Q: The target is ribonuclease P protein component 4 from Candidatus Methanoliparales: MRREKILRRDMAKERIGILFKMAEKTFDESPKMSDHYIGIARKISMRYNVRFDKEQRRRICHRCYSFLVPGANCRVRIGGKHVTVSCLNCGGCMRYQYNTRRI

The starting nanobody is: QVQLVESGGGLAKPGGSLRLSCVATGTIKGAILMGWYRQAPGKDRELVAEIWLDGDTNYADSVKGRFTISRDDAKNAVYLQMSDLKSEDTAVYYCNIHFLGYGPEPFIIYDYWGQGTRVTVSS

The two are predicted to dock like this:
């Protein structure tokens, strides 16, 4: 039972990952289809009790769950201590810490 | 590796015009922020103009109405059209480009600088 549950959760994580890649791939042609793939990923997340990883969470609006592409449907600003991502669909605002890597 | 190639500097007379260009080479897509800085002899480097991926711009007060920044994302390029040049515009102009890296927390902002192009405005 516990081993079987772990295997189902691992499969769910893999499916969620594929759906995020599909959302990114299809965005230029259909932003609504990208949001649809995220909707499926959210259902899998709830069904198997599997959270999105931190990279995945940063790719979606935390308010309306739109798939976010900088310059298209969200605005990115670099502040003194935070990167601010503003969703243009719903006005949701997410703030993230960052490090600078000078090249 | 990403490299920034600047061009368009040189000599101008007061009231003249120059167009600076900066092209980022390498496999990069969509810089979040592009800009031009300048440094006159004996002074600190200062922001001249910047342009965000969404097209929003900021200018130093000293260049407003005379300089125009633009970007071409297909070429990963940023431009500075300089008009009505003044002697105080004499400086080395540096291209600066910021890229947002996705990955583990925290975000990484990659900060690239050009080697500079000299602009001299003299009567």
């Amino acid at each position: 039972m516990r081993r079987e549950k772990i295997l189902r959760r691992d499969m769910a994580k893999e499916r969620i990952g594929i759906l995020f890649k599909m959302a990114e791939k299809t965005f230029d042609e259909s932003p609504k289809m990208s949001d649809h793939y995220i909707g499926i990923a959210r259902k899998i997340s709830m069904r198997y009790n599997v959270r999105f990883d931190k990279e995945q969470r940063r790719r979606i609006c935390h308010r309306c769950y739109s798939f976010l592409v900088p310059g298209a449907n969200c605005r990115v600003r670099i502040g003194g201590k935070h990167v601010t991502v503003s969703c243009l669909n719903c006005g949701g605002c997410m703030r993230y810490q960052y490090n600078t890597r000078r090249i | 590796q990403v490299q920034l190639v600047e061009s368009g500097g040189g000599l101008a007379k007061p009231g003249g015009s120059l167009r600076l260009s900066c092209v980022a080479t390498g496999t990069i897509k969509g810089a979040i922020l592009m800009g031009w800085y300048r440094q006159a002899p004996g002074k600190d480097r200062e922001l001249v103009a910047e342009i965000w991926l969404d097209g929003d711009t900021n200018y130093a007060d000293s260049v407003k109405g005379r300089f125009t920044i633009s970007r071409d994302d297909a070429k990963n390029a940023v431009y500075l059209q300089m008009s009505d040049l003044k002697s105080e515009d004499t400086a080395v102009y540096y291209c600066n480009i910021h890229f947002l890296g996705y990955g583990p927390e925290p975000f990484i902002i990659y900060d690239y600088w050009g080697q500079g192009t000299r602009v001299t405005v003299s009567s």

A: However plausible, all the structures and binding effects here are predictions, not measurements.

Q: Numbering each chain sequentially, how does the binder's Gly103 to Arg, in CDR3, stack up against the start?

A: Behind it in predicted binding. Arginine trades glycine's backbone hydrogen bond to target Arg58 for a salt bridge with target Glu55. The loop may need glycine's flexibility. The start remains the working design.

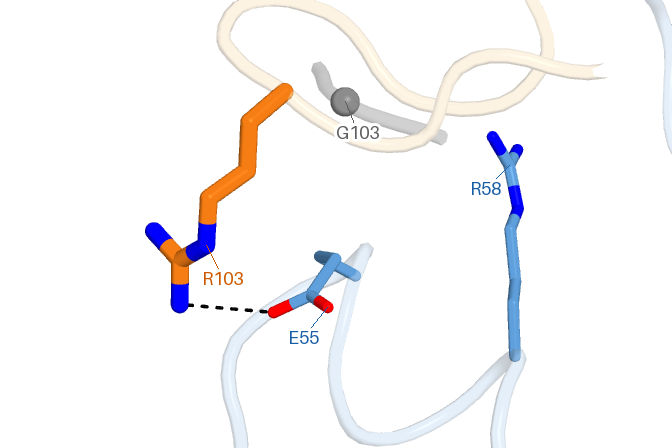
Gly103 to Arg, with the old residue gray, the new one orange, and target Glu55 and Arg58 blue. In every panel, a dashed line is a polar contact in that particular model; the discussion ignores those that don't recur across predictions.

Q: Up, down or flat: binding after Ile32 to Pro in CDR1 and Asp111 to Ala in CDR3?

A: Down, as modelled. Proline still touches target Val76, but alanine loses aspartate's contact with target Thr100 and salt bridge to Arg102. Losing that side chain may matter, though neither replacement is isolated.

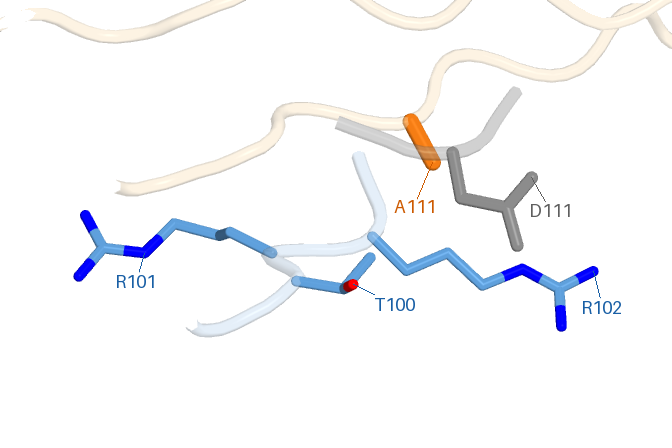
Asp111 to Ala, beside target Thr100, Arg101 and Arg102.

Q: What comes of Leu53 to Met in CDR2 with Leu100 to Phe in CDR3?

A: A large predicted reduction in binding. Methionine keeps leucine's contacts with target Pro70 and Gly71, while phenylalanine presses against target Pro70 and the previously grazed Val76. These contacts don't explain the drop.

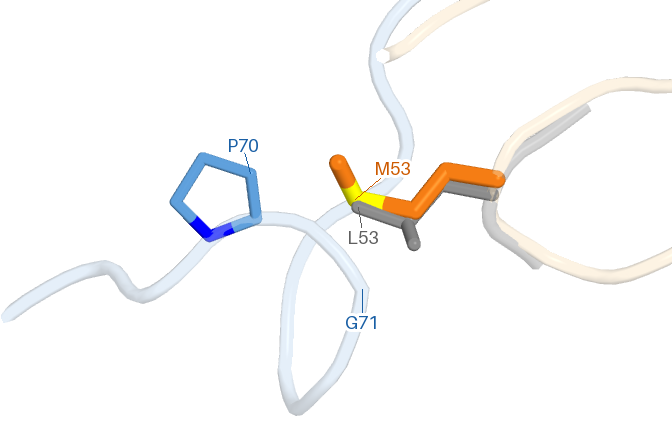
Leu53 to Met, beside target Pro70 and Gly71.

Q: Does Tyr110 to Trp, in CDR3, reduce binding?

A: No, predicted binding holds. The larger ring keeps target Arg101 and also reaches Ile103, without clear benefit, so tyrosine stays.

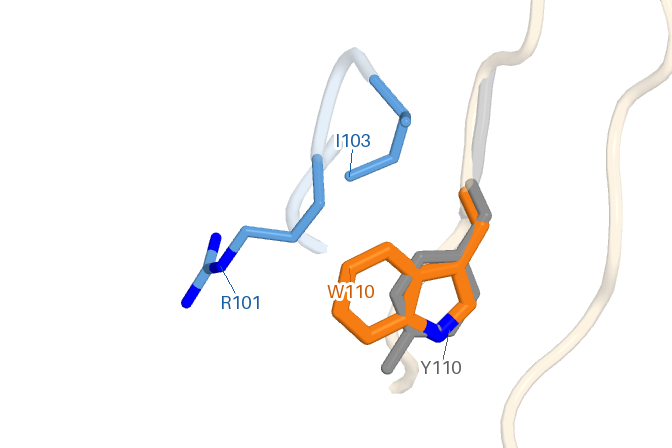
Tyr110 to Trp, with target Arg101 and Ile103.

Q: Leu100 to Phe with Phe107 to Tyr, both in CDR3: good idea or bad?

A: Bad; computed binding drops sharply. Residue 100 now meets target Arg58 and Val83, while residue 107 loses Val83 and a backbone hydrogen bond to target Gln97. The rings may compete for room.

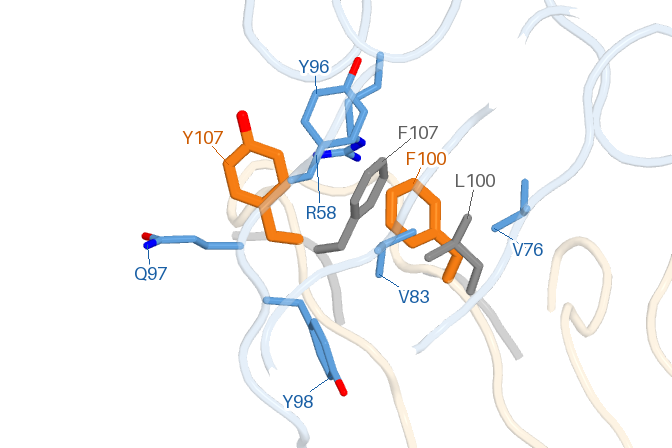
Leu100 to Phe and Phe107 to Tyr, among target Arg58, Val83, Gln97 and Tyr98.

Q: How does Tyr102 to Ser, in CDR3, compare with the working design?

A: It is predicted to fall behind. Tyrosine only brushes target Glu55 and Pro70, and serine only Glu55, so the contacts offer little explanation.

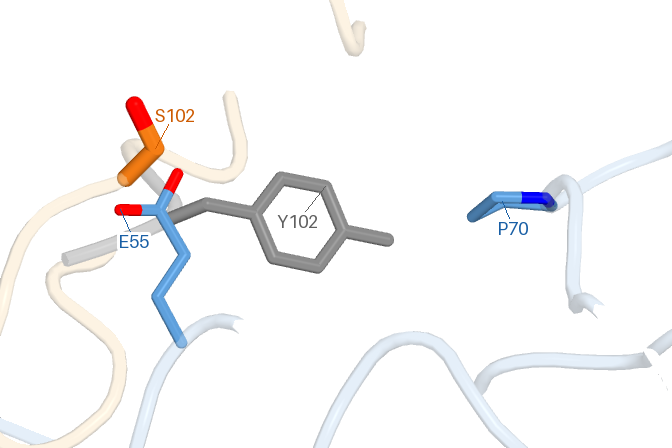
Tyr102 to Ser, near target Glu55 and Pro70.

Q: Is binding up, down or flat after Glu105 to Ser, in CDR3?

A: Flat, by prediction. Either side chain rests against target Lys54, suggesting the charge adds little in this design.

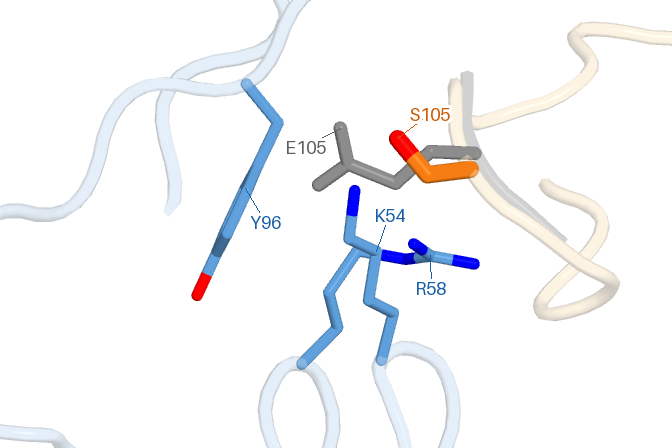
Glu105 to Ser, with target Lys54, Arg58 and Tyr96.

Q: What's the outcome of Tyr102 to Asp with Ile109 to Arg, also in CDR3?

A: A steep reduction in predicted binding, with no reliable pose. Isoleucine sits against target Ile78, Val83 and Tyr98, a hydrophobic patch probably unsuited to charge, though either replacement could contribute.

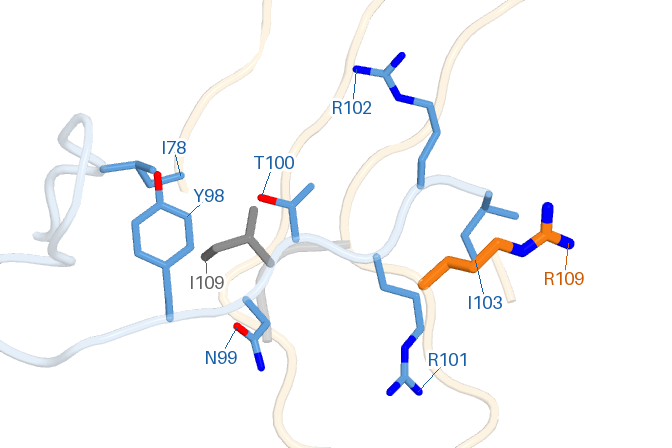
Ile109 to Arg, overlaid on the earlier pose near target Ile78 and Tyr98.

Q: Does Glu105 to Ser with Asp111 to Glu weaken binding?

A: No, it is expected to hold. Serine still touches target Lys54, and glutamate preserves the salt bridge to target Arg102 and backbone bonds to Arg101 and Ile103. The working design is still the start.

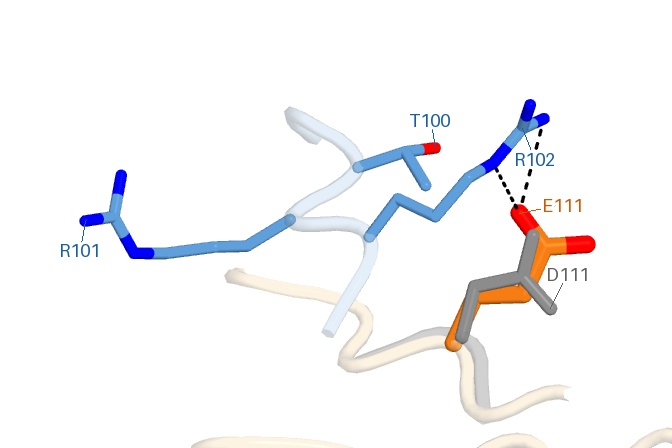
Asp111 to Glu, beside target Thr100, Arg101 and Arg102.

Q: Asp111 to Phe with neighboring Tyr112 to Ser: good idea or bad?

A: Good; predicted affinity rises. Phenylalanine gives up the salt bridge but lies along target Thr100, Arg101 and Arg102, keeping the backbone bonds. Serine retains contact with target Ile103 and adds a hydrogen bond to its backbone, while binder Val2 and Tyr110 also reach it. Aromatic rings sit well against arginines, but the credit can't be divided. This candidate becomes the working design.

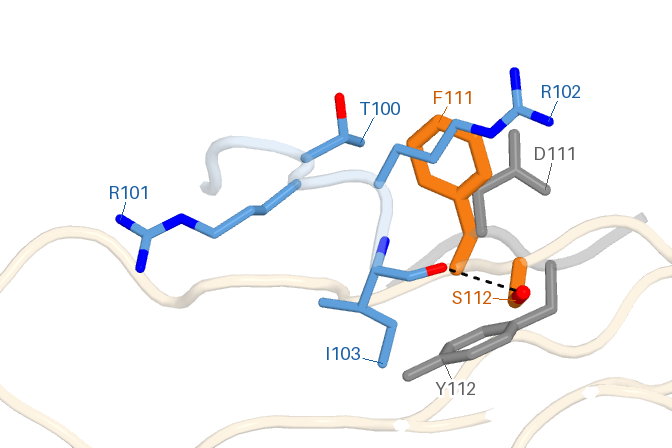
Asp111 to Phe and Tyr112 to Ser, along target Thr100 through Ile103.

Q: How does Ile109 to Tyr with Ser112 to Arg stack up against it?

A: Far behind, as computed. Residue 109 loses target Val83, and residue 112 keeps its hydrogen bond to target Ile103 but not the packing. Binder Val2, Ile32 and Trp52 lose contacts too, so the added bulk may shift the fit.

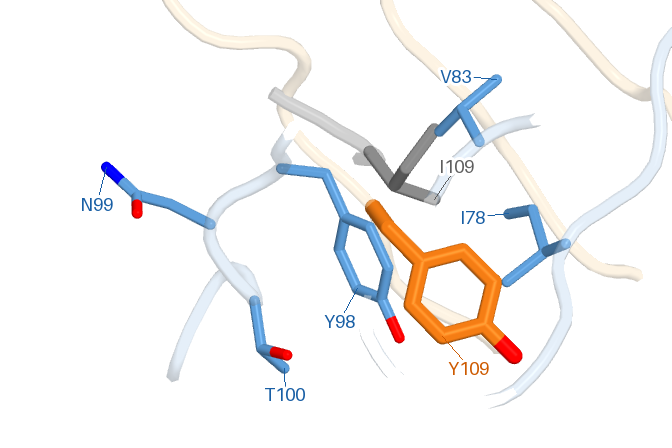
Ile109 to Tyr, among target Ile78, Val83 and Tyr98.

Q: Up, down or flat after Leu53 to Phe?

A: Predicted binding goes down. Leucine nestles against target Pro70 and Gly71, whereas phenylalanine merely skims Gly71. The rigid ring seems to fit this loop poorly.

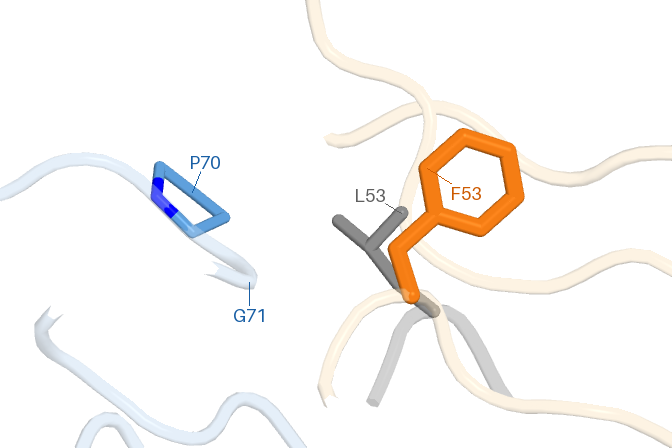
Leu53 to Phe, beside target Pro70 and Gly71.

Q: What does Phe107 to Leu do to binding?

A: No meaningful shift is predicted. Leucine keeps target Arg58 and Tyr98 and gains Val83, but loses Tyr96 and the backbone bond to Gln97. The trade seems even, and phenylalanine stays.

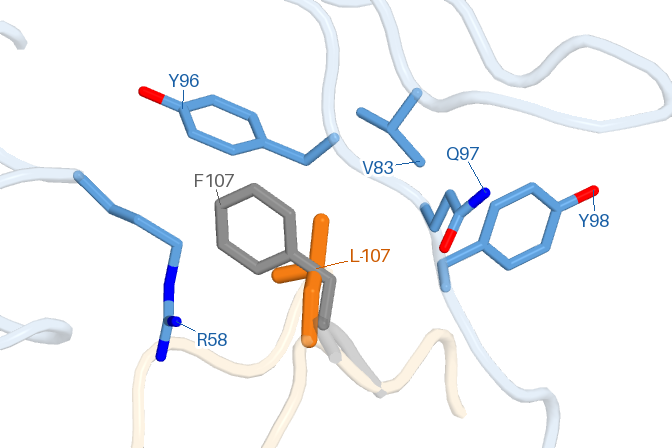
Phe107 to Leu, among target Arg58, Val83, Tyr96 and Tyr98.

Q: Does Asp54 to Gln, in CDR2, reduce binding?

A: Yes, in the prediction. A salt bridge to target Arg77 gives way to hydrogen bonds with Arg77 and the backbone of target Cys74, which apparently don't make up for the lost charge.

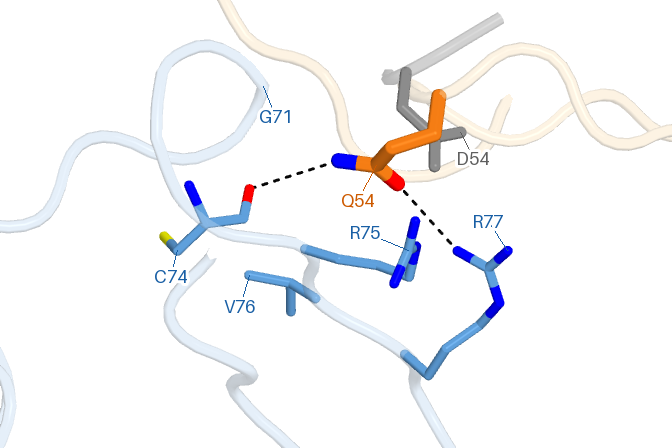
Asp54 to Gln, near target Cys74, Arg75 and Arg77.

Q: Is Tyr110 to Trp a good or bad idea on this working design?

A: Neither; modelled binding holds steady. Both rings contact target Arg101 and Ile103, although binder Ser112 loses its hydrogen bond. Tyrosine is retained.

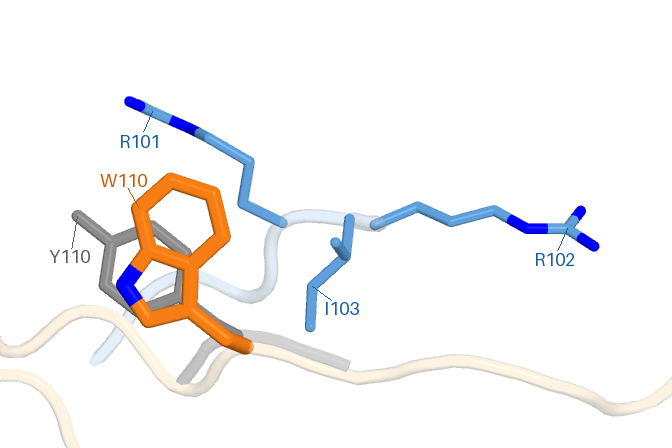
Tyr110 to Trp, with target Arg101, Arg102 and Ile103.

Q: How does Pro106 to Gln, in CDR3, measure up?

A: Far ahead in predicted binding. Proline simply leans on target Gln97 and Tyr98. Glutamine hydrogen-bonds to target Gln97 and Asn99, and through its backbone to Arg58. Binder Phe107 exchanges target Tyr98 for Val83 and Val85. Freed from proline's ring, the loop may settle better. This candidate is the new working design.

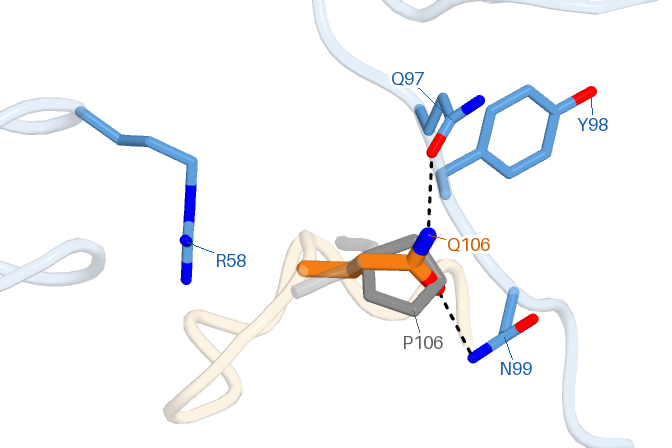
Pro106 to Gln, with target Arg58, Gln97, Tyr98 and Asn99.

Q: Up, down or flat after Tyr102 to Arg?

A: Far down, as predicted. Tyrosine now rests on target Glu55 and Arg59, and arginine puts a positive charge beside the latter. Repulsion may displace the loop: binder Gly103 and Glu105 lose their bonds to target Arg58, and Glu105 its salt bridge to target Lys54.

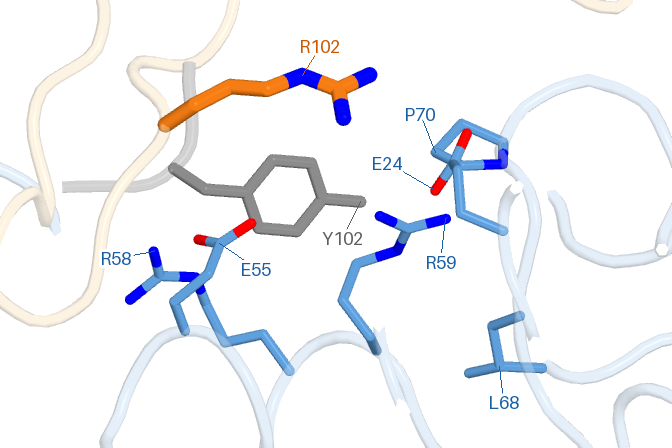
Tyr102 to Arg, near target Glu55, Arg58 and Arg59.

Q: What's the binding outcome of Ile109 to Asp?

A: A large computed reduction, and the candidate can't be placed with confidence. Burying a charge against target Ile78, Val83 and Tyr98, where isoleucine sits, is probably costly.

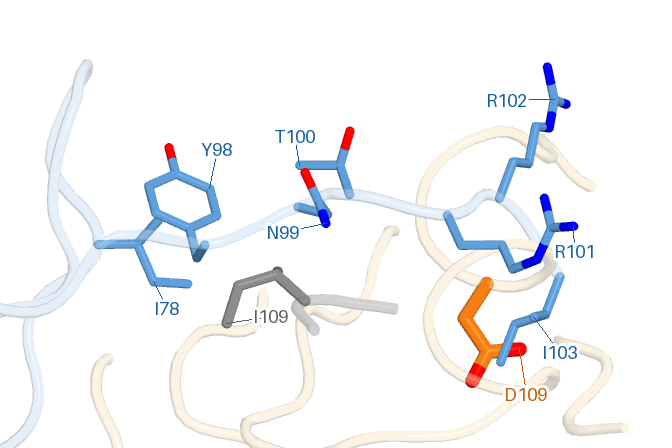
Ile109 to Asp, overlaid on the earlier pose near target Ile78 and Tyr98.

Q: Does Gln106 to Trp reduce binding?

A: No, predicted binding holds. Tryptophan swaps the hydrogen bonds to target Gln97 and Asn99 for packing against Gln97 and Tyr98, keeping the backbone bond to Arg58. The earlier gain may therefore owe more to removing proline than to glutamine's side chain. Glutamine stays.

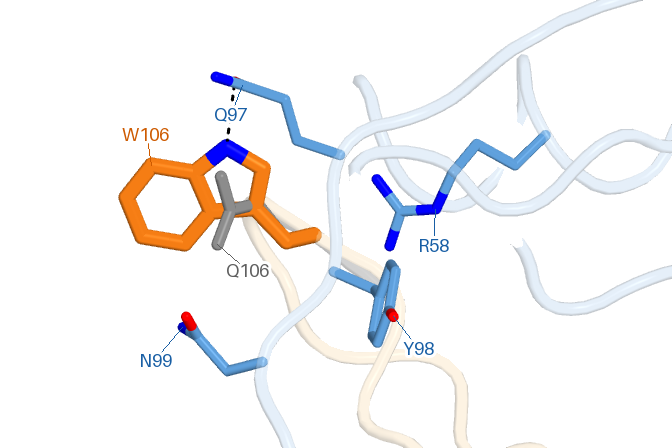
Gln106 to Trp, with target Arg58, Gln97, Tyr98 and Asn99.

Q: Which design comes out best overall?

A: The one carrying Pro106 to Gln, Asp111 to Phe and Tyr112 to Ser. It has a confidently modelled interface and is predicted to bind far better than the start: QVQLVESGGGLAKPGGSLRLSCVATGTIKGAILMGWYRQAPGKDRELVAEIWLDGDTNYADSVKGRFTISRDDAKNAVYLQMSDLKSEDTAVYYCNIHFLGYGPEQFIIYFSWGQGTRVTVSS

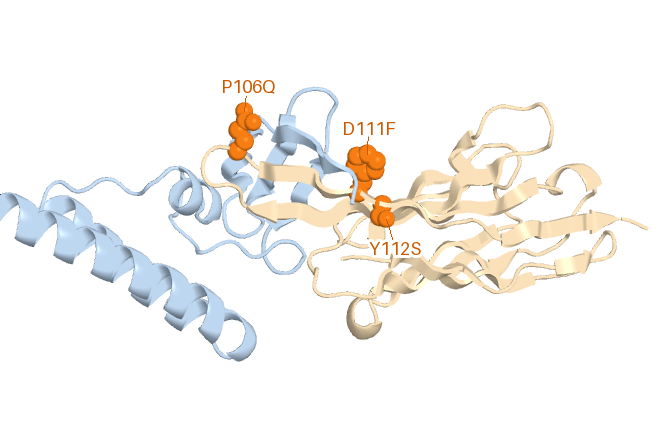
The final complex, with the target pale blue, the binder pale orange and the changed side chains as orange spheres.

Q: What does this target want from a binder?

A: The predictions favor a CDR3 that pairs its backbone, at 107, 109 and 111, with the target strand from Asn99 onward. Along it they favor phenylalanine or leucine at 107, isoleucine at 109 against the hydrophobic patch, tyrosine or tryptophan at 110, and Phe111 together with Ser112. Earlier in the loop they prefer Tyr102 and Gly103 beside the target helix, and glutamine or tryptophan over proline at 106. In CDR2, they favor Leu53 against target Pro70 and Gly71, and acidic Asp54 facing target Arg77.

They argue against charge at binder 109, arginine at 102 or 103, serine at 102 and phenylalanine at 53. Phenylalanine at 100 and tyrosine at 109 also look worth avoiding, though each appears only alongside another replacement.